Mutations at the interface of a nanobody designed against YtcD

The starting design was a 121-residue nanobody (VHH) modelled against a largely helical surface of YtcD, a putative bacterial HTH-type transcriptional regulator. All structures and outcomes here came from computation, not from measurement.

Target sequence: MSKKILKKSRESYERLEQVIGCKWSVSVLEAIRMGINRPGALERSIEGISAKILSERLRKLTAYGLLDKHAFAEVPPRTEYVLTKTGESLVEIISRIQELDKEIHEAQ

Starting design: DVQLVESGGGLVQAGGSLRLSCAASGFTFSDYGMYWGRQAPGKGREWVSFIYRSGRLTAYASSVKGRFTISRDNAKNTLYLQMNNLKPEDTALYYCAKISATGQGSGIFSWGQGTQVTVSS

Predicted starting complex, target first:
Amino acid sequence: MSKKILKKSRESYERLEQVIGCKWSVSVLEAIRMGINRPGALERSIEGISAKILSERLRKLTAYGLLDKHAFAEVPPRTEYVLTKTGESLVEIISRIQELDKEIHEAQ
Amino acid sequence: DVQLVESGGGLVQAGGSLRLSCAASGFTFSDYGMYWGRQAPGKGREWVSFIYRSGRLTAYASSVKGRFTISRDNAKNTLYLQMNNLKPEDTALYYCAKISATGQGSGIFSWGQGTQVTVSS
């Protein structure tokens, strides 16, 4: 296996880790999967998250291509986030990781 | 008016199959994720399965994974639950649910009346 291939593989993992490894990022994705897709509702549903952190996480997840932001012109203004196709795939992968972790705990 | 009408329940022998349907009206069905839940006699409500608005992302309770399949037809405004290899512990009132898009709190805000599934030994 060439050194170049191994380095490329590690870099891809590191980019994803930077996105989902931040505290609350997985919680935000899971809440949006569950249909809690407005900033106010997300803040109330995710224990311990601040509005500032939530805003930063939403911006980062959107910039990475995992969320689409939908703004509606009404009074007061309404903003909703939905999973992209890539975001849906990532949430499924996260779920499988969580299943594996549970299996590891039950074997102990 | 949001309306969710479940059908397809009935009495079935253990190991059998049923297909539940949920006809949706009064909202843009394709904009919302949908749930199946159930409530057995003397127990609290239990989530069963979820499907995202796209139809591609699904999730299942561990007790039904591999036996139940959730699907949706956004053109027909209909949600489905295919239940195979049914067990007596699957006996429950099954209901579909819509997640509110308002963002006024969390969880499911609209439910159907349910359809009864009874699995005999």

Residues are numbered sequentially along each chain, not by an antibody scheme. Most starting contacts came from the binder's CDR2. Phe50, Tyr52 and Leu57 surrounded target Arg33, with Leu57 also reaching target Val91. Tyr52 lay against target Leu83 and Glu88 and hydrogen-bonded to the Leu83 backbone, while Arg53 rested on target Val82. Target Glu88 took a hydrogen bond from Ser54 and a salt bridge from Arg56, which also leaned on target Lys85. In CDR3, Ile99 met target Met34, and the Gly103 backbone hydrogen-bonded to target Arg44. Framework Lys65 paired with target Glu99. This design was the first baseline, the best design so far against which a variant was compared.

1. When Y52H and G105A were made, the binder was predicted to bind far worse. No reliable pose emerged. Histidine may have been too small to reproduce the packing of Tyr52 and its bond to target Leu83, but the change at Gly105, which had grazed target Ala41 and Arg44, could also have contributed.

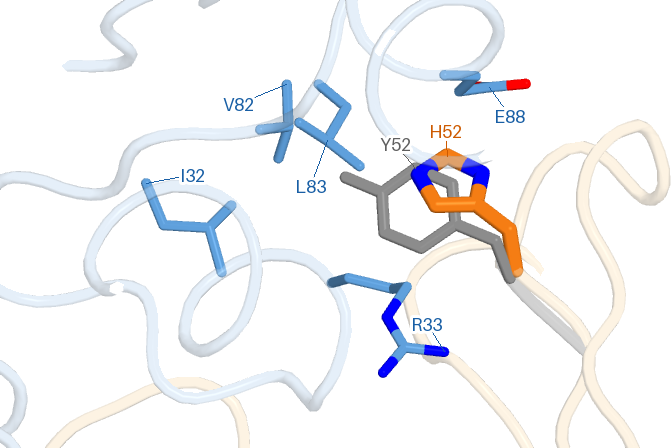
Y52H on the baseline pose near target Arg33, Leu83 and Glu88, with the old side chain gray, the new one orange and target residues blue. Only one of the repeated predictions is pictured each time, with dashes for its possible hydrogen bonds; the discussion ignores those that don't recur across predictions.

2. Carrying R56E and L57K, the binder formed a far weaker predicted interaction than the baseline, and could not be placed with confidence. Charge repulsion was a plausible cause at either site: glutamate replaced the arginine paired with target Glu88, and lysine replaced a leucine lying against target Arg33 and Val91.

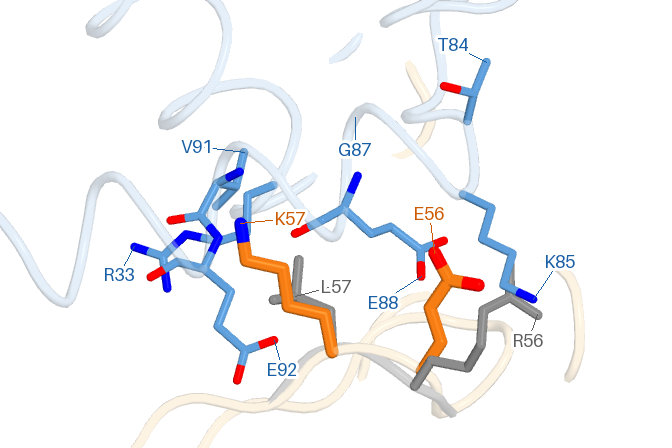
R56E and L57K on the baseline pose, with target Arg33, Lys85, Glu88 and Val91.

3. With A101D and S106N, predicted binding went up, and this design became the baseline. Ala101 had only brushed target Arg38 and Glu80, whereas Asp101 lay against Arg38 and formed a salt bridge with it. Binder position 106 exchanged a marginal contact with target Ile36 for one with Ser45. The charge pair was a possible explanation, but neither mutation was isolated.

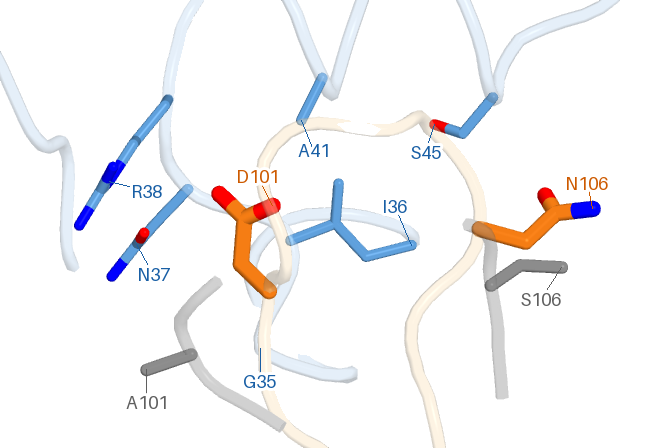
A101D and S106N in the new pose, with target Ile36, Arg38 and Ser45.

4. With F50L and S54M, the modelled binder appeared to bind far less tightly. Its position was unresolved. The mutations removed both the ring that rested on target Arg33 and the hydroxyl bonded to target Glu88, and either change could have been responsible.

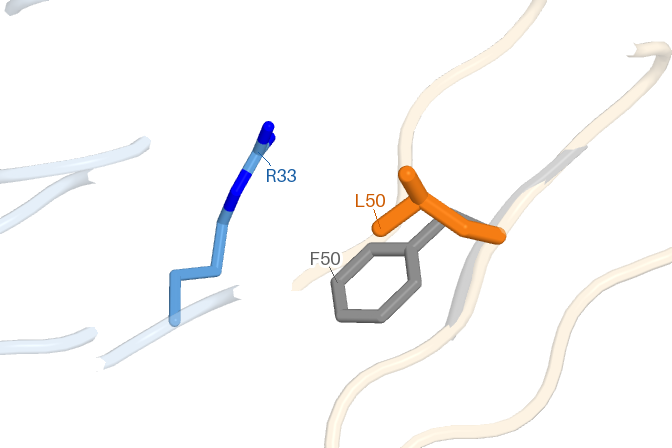
F50L on the baseline pose, beside target Arg33.

5. The S54R and Q104R variant was expected to bind far less tightly than the baseline. It had no dependable pose. Arginine at 54 could in principle pair with target Glu88, but may have been too long for a site where serine already reached it. Arginine at 104 added positive charge where glutamine had skimmed target Arg44.

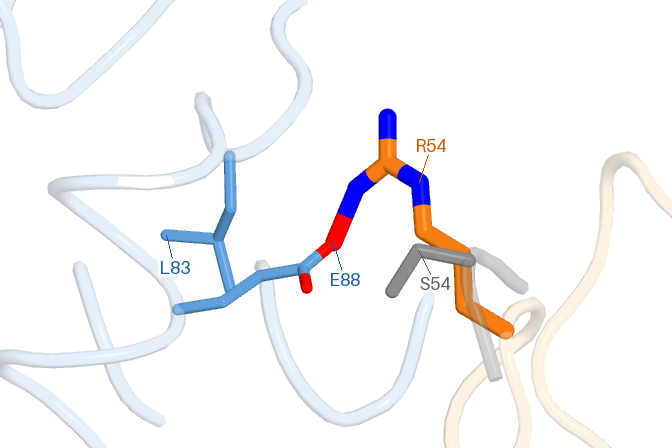
S54R with target Leu83 and Glu88.

6. The I99R and Q104R variant, built from the baseline, was by far the weaker binder in prediction. No trustworthy placement was found. Baseline Ile99 sat against target Gly35 and Gln104 near target Arg44, so bulky cations may have suited this arginine-bearing region poorly. Q104R was shared with design 5, but was never tested alone.

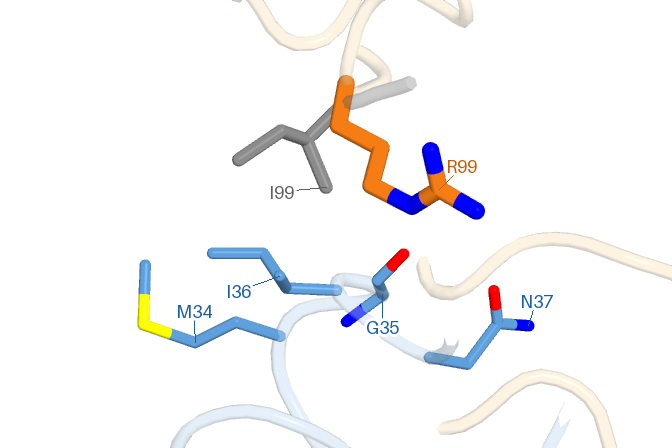
I99R on the baseline pose, with target Met34, Gly35, Ile36 and Asn37.

7. When G33A was made, computed binding was far worse, and the pose became uncertain. Gly33, in the binder's CDR1, had no consistent target contact, so contacts did not explain the result. An added methyl group may have crowded neighbouring loops or disfavoured a backbone shape open to glycine.

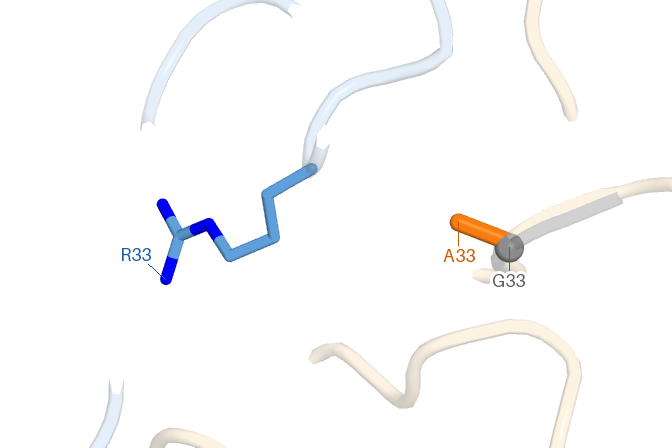
G33A on the baseline pose, with target Arg33.

8. Carrying I99Q, the binder formed a weaker predicted interaction than the baseline. It adopted a different pose: position 99 left target Gly35, lay against Thr84 and Lys85, and hydrogen-bonded to Glu88 and the backbones of Leu83 and Thr84. These polar contacts apparently did not make up for the arrangement that the hydrophobic isoleucine had supported.

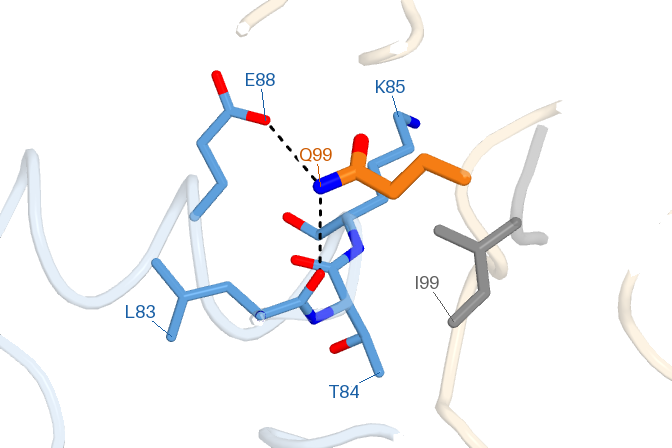
I99Q in the new pose, with target Leu83, Thr84, Lys85 and Glu88.

9. Predicted binding rose with F50D and G107V, and both were carried into the new baseline. Asp50 replaced aromatic packing against target Arg33 with a salt bridge. Val107 put a hydrophobic side chain against target Ile36, where glycine had made no lasting contact, and the binder's Gln104 backbone gained a hydrogen bond to target Arg44. Both mutations suited their partners chemically, and the credit could not be divided.

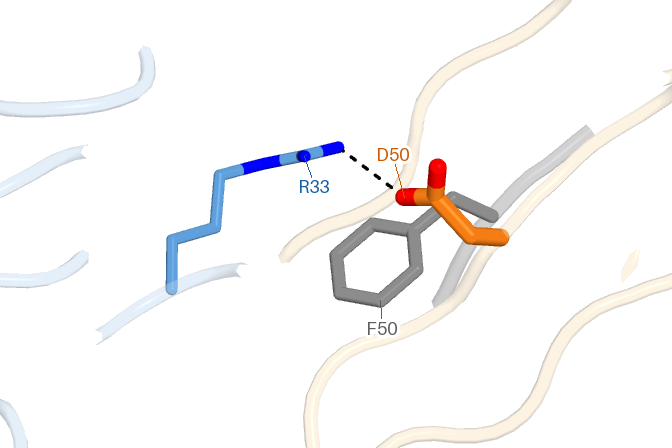
F50D beside target Arg33.

10. With T58D, the binder appeared in the model to bind far less tightly. Thr58 had only grazed target Arg33, and Asp58 found no steady partner despite its complementary charge. The pose shifted and binder Arg56 lost its packing against target Lys85, suggesting an indirect effect on how CDR2 was seated.

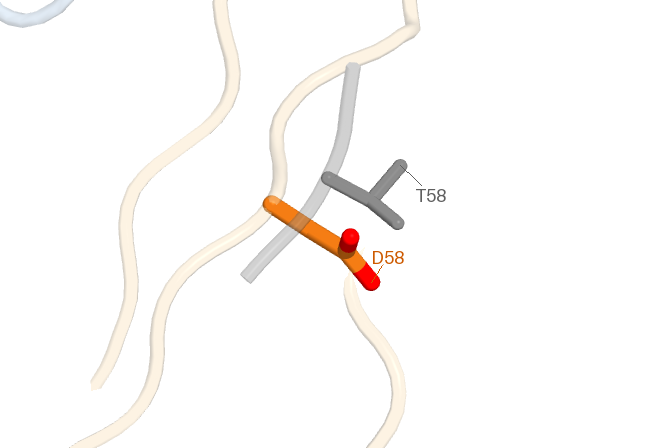
T58D, with no target residue near enough to be drawn.

11. Taken alone, G105S was predicted to leave binding about as tight as in the baseline, and was not kept. Gly105 had lightly contacted target Gly40, Ala41 and Arg44. Ser105 settled against Arg44 and made a backbone hydrogen bond to it, but binder Asp101 lost its packing against target Arg38, perhaps cancelling the gain.

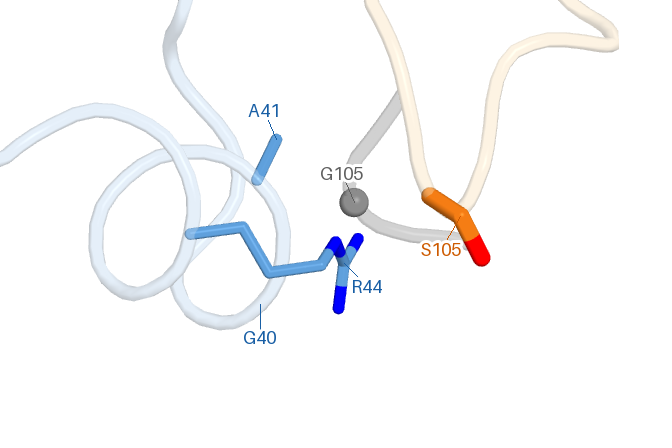
G105S with target Gly40, Ala41 and Arg44.

12. The D101A variant, built from the baseline, was the stronger predicted binder and replaced it. Asp101 had rested on target Arg38 and bonded to its backbone, whereas the restored alanine lay against target Ile36. Binder Arg56 gained packing with target Glu88, and Ile99 with target Met34. The backbone bond to target Arg44 moved from Gln104 to Gly103, and binder Tyr35 lost a bond to the target Met34 backbone. Whatever aspartate had contributed in design 3, a small nonpolar residue seemed to fit better once Asp50 and Val107 were present.

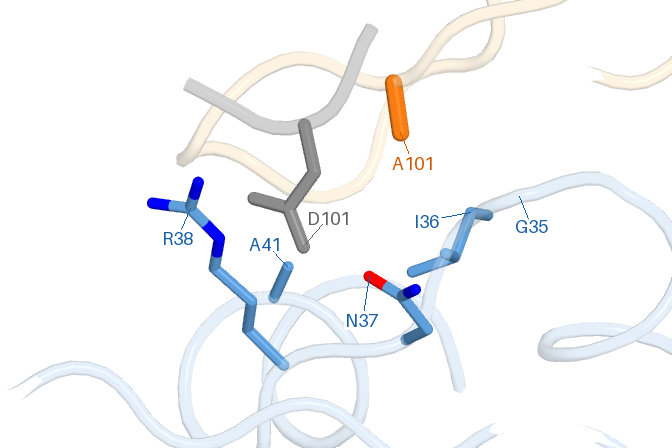
D101A with target Gly35, Ile36 and Arg38.

13. When L57D was made, the binder was predicted to bind far worse. No convincing pose remained. Leu57 had nestled among target Arg33, Glu88, Val91 and Glu92, so aspartate probably both sacrificed hydrophobic packing and met repulsion from the glutamates.

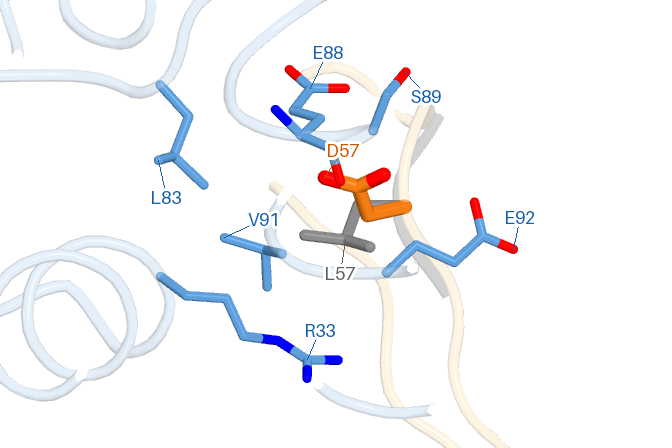
L57D on the baseline pose, with target Arg33, Glu88, Val91 and Glu92.

14. Carrying S54T and G105A, the binder formed a far weaker computed interaction than the baseline. Thr54 kept the hydrogen bond to target Glu88 and added packing, while Ala105 lost glycine's faint contacts with target Ile36, Ala41 and Ser45. Elsewhere in CDR3, Ala101 came off target Ile36, Val107 came off target Met34, and Gly103 lost its bond to target Arg44. This suggested a disturbed loop, without excluding a cost from S54T.

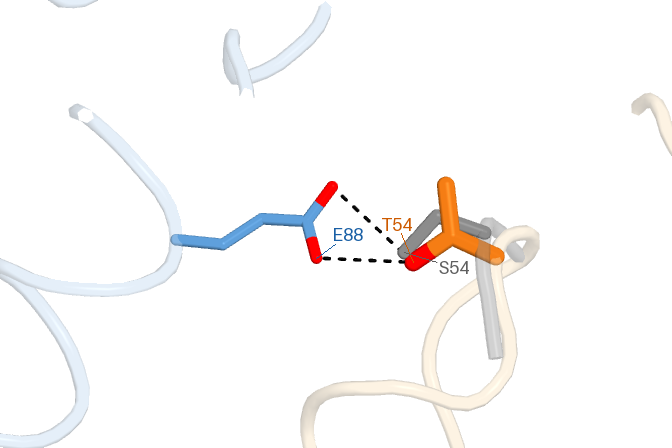
S54T beside target Glu88.

15. With G105V, predicted binding went down. Val105 made no stable target contact, and Ala101, Gly103 and Val107 lost the same contacts as in design 14, here through a single mutation. A nonpolar side chain at 105 seemed to unsettle CDR3, although serine had been tolerated in an earlier baseline.

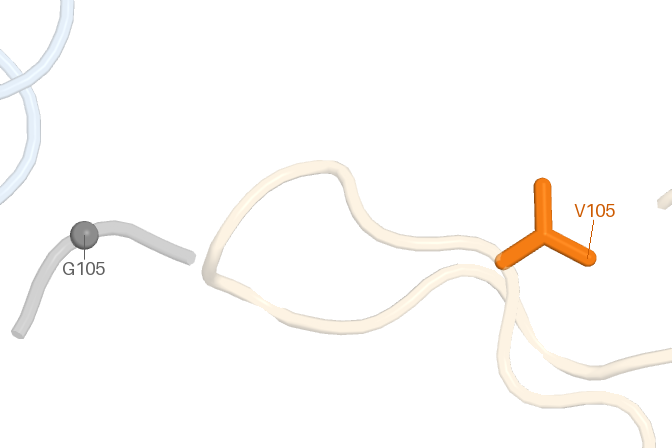
G105V in the new pose, with no target residue near enough to be drawn.

16. With A59D and V107M, the modelled binder appeared to bind less tightly. Asp59, like alanine, only brushed target Arg33, and Met107 kept valine's contacts with target Met34 and Ile36. Binder Ile99, however, lost its packing against Met34. The longer methionine may have displaced it, but the mutations were not separated.

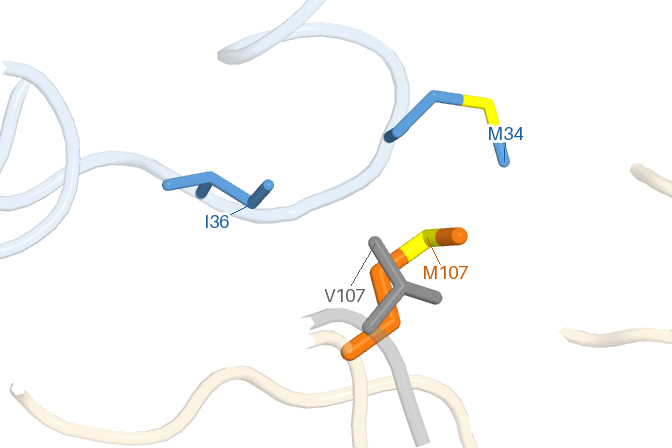
V107M with target Met34 and Ile36.

Design 12 ranked highest overall. It differed from the start by F50D, S106N and G107V, had a confidently modelled interface, and was predicted to bind far better.

Final design: DVQLVESGGGLVQAGGSLRLSCAASGFTFSDYGMYWGRQAPGKGREWVSDIYRSGRLTAYASSVKGRFTISRDNAKNTLYLQMNNLKPEDTALYYCAKISATGQGNVIFSWGQGTQVTVSS

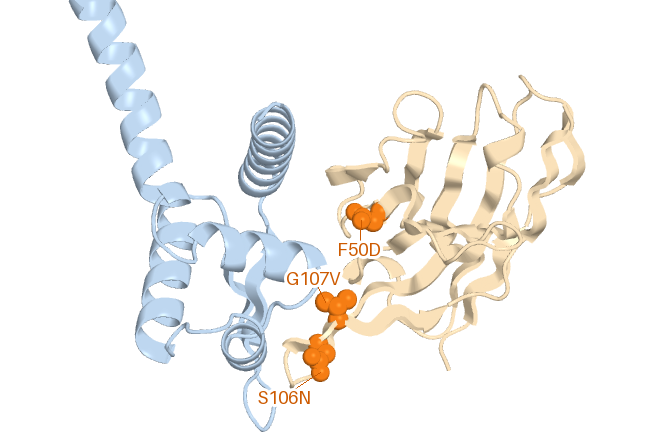
The whole final complex, with the target pale blue, the binder pale orange and side chains that differ from the start as orange spheres.

The predictions favoured a binder whose CDR2 was anchored on target Arg33 and Glu88. Asp50 supplied a negative charge for Arg33, while Ser54 offered a small hydroxyl and Arg56 a positive charge to Glu88. Aromatic Tyr52 and hydrophobic Leu57 spanned both. Binder Arg53 on target Val82 and Lys65 on target Glu99 persisted, but were never varied. In CDR3, the predictions favoured nonpolar Ile99, Ala101 and Val107 over target Met34 and Ile36, with the Gly103 backbone bonded to target Arg44.

They also favoured keeping glycine at binder position 33 and glycine, or possibly serine, at 105, while avoiding aspartate at 57 or 58 and a polar residue at 99. Evidence from paired mutations weighed less certainly against histidine at 52, larger residues at 54, glutamate at 56, lysine at 57 and added arginines in CDR3.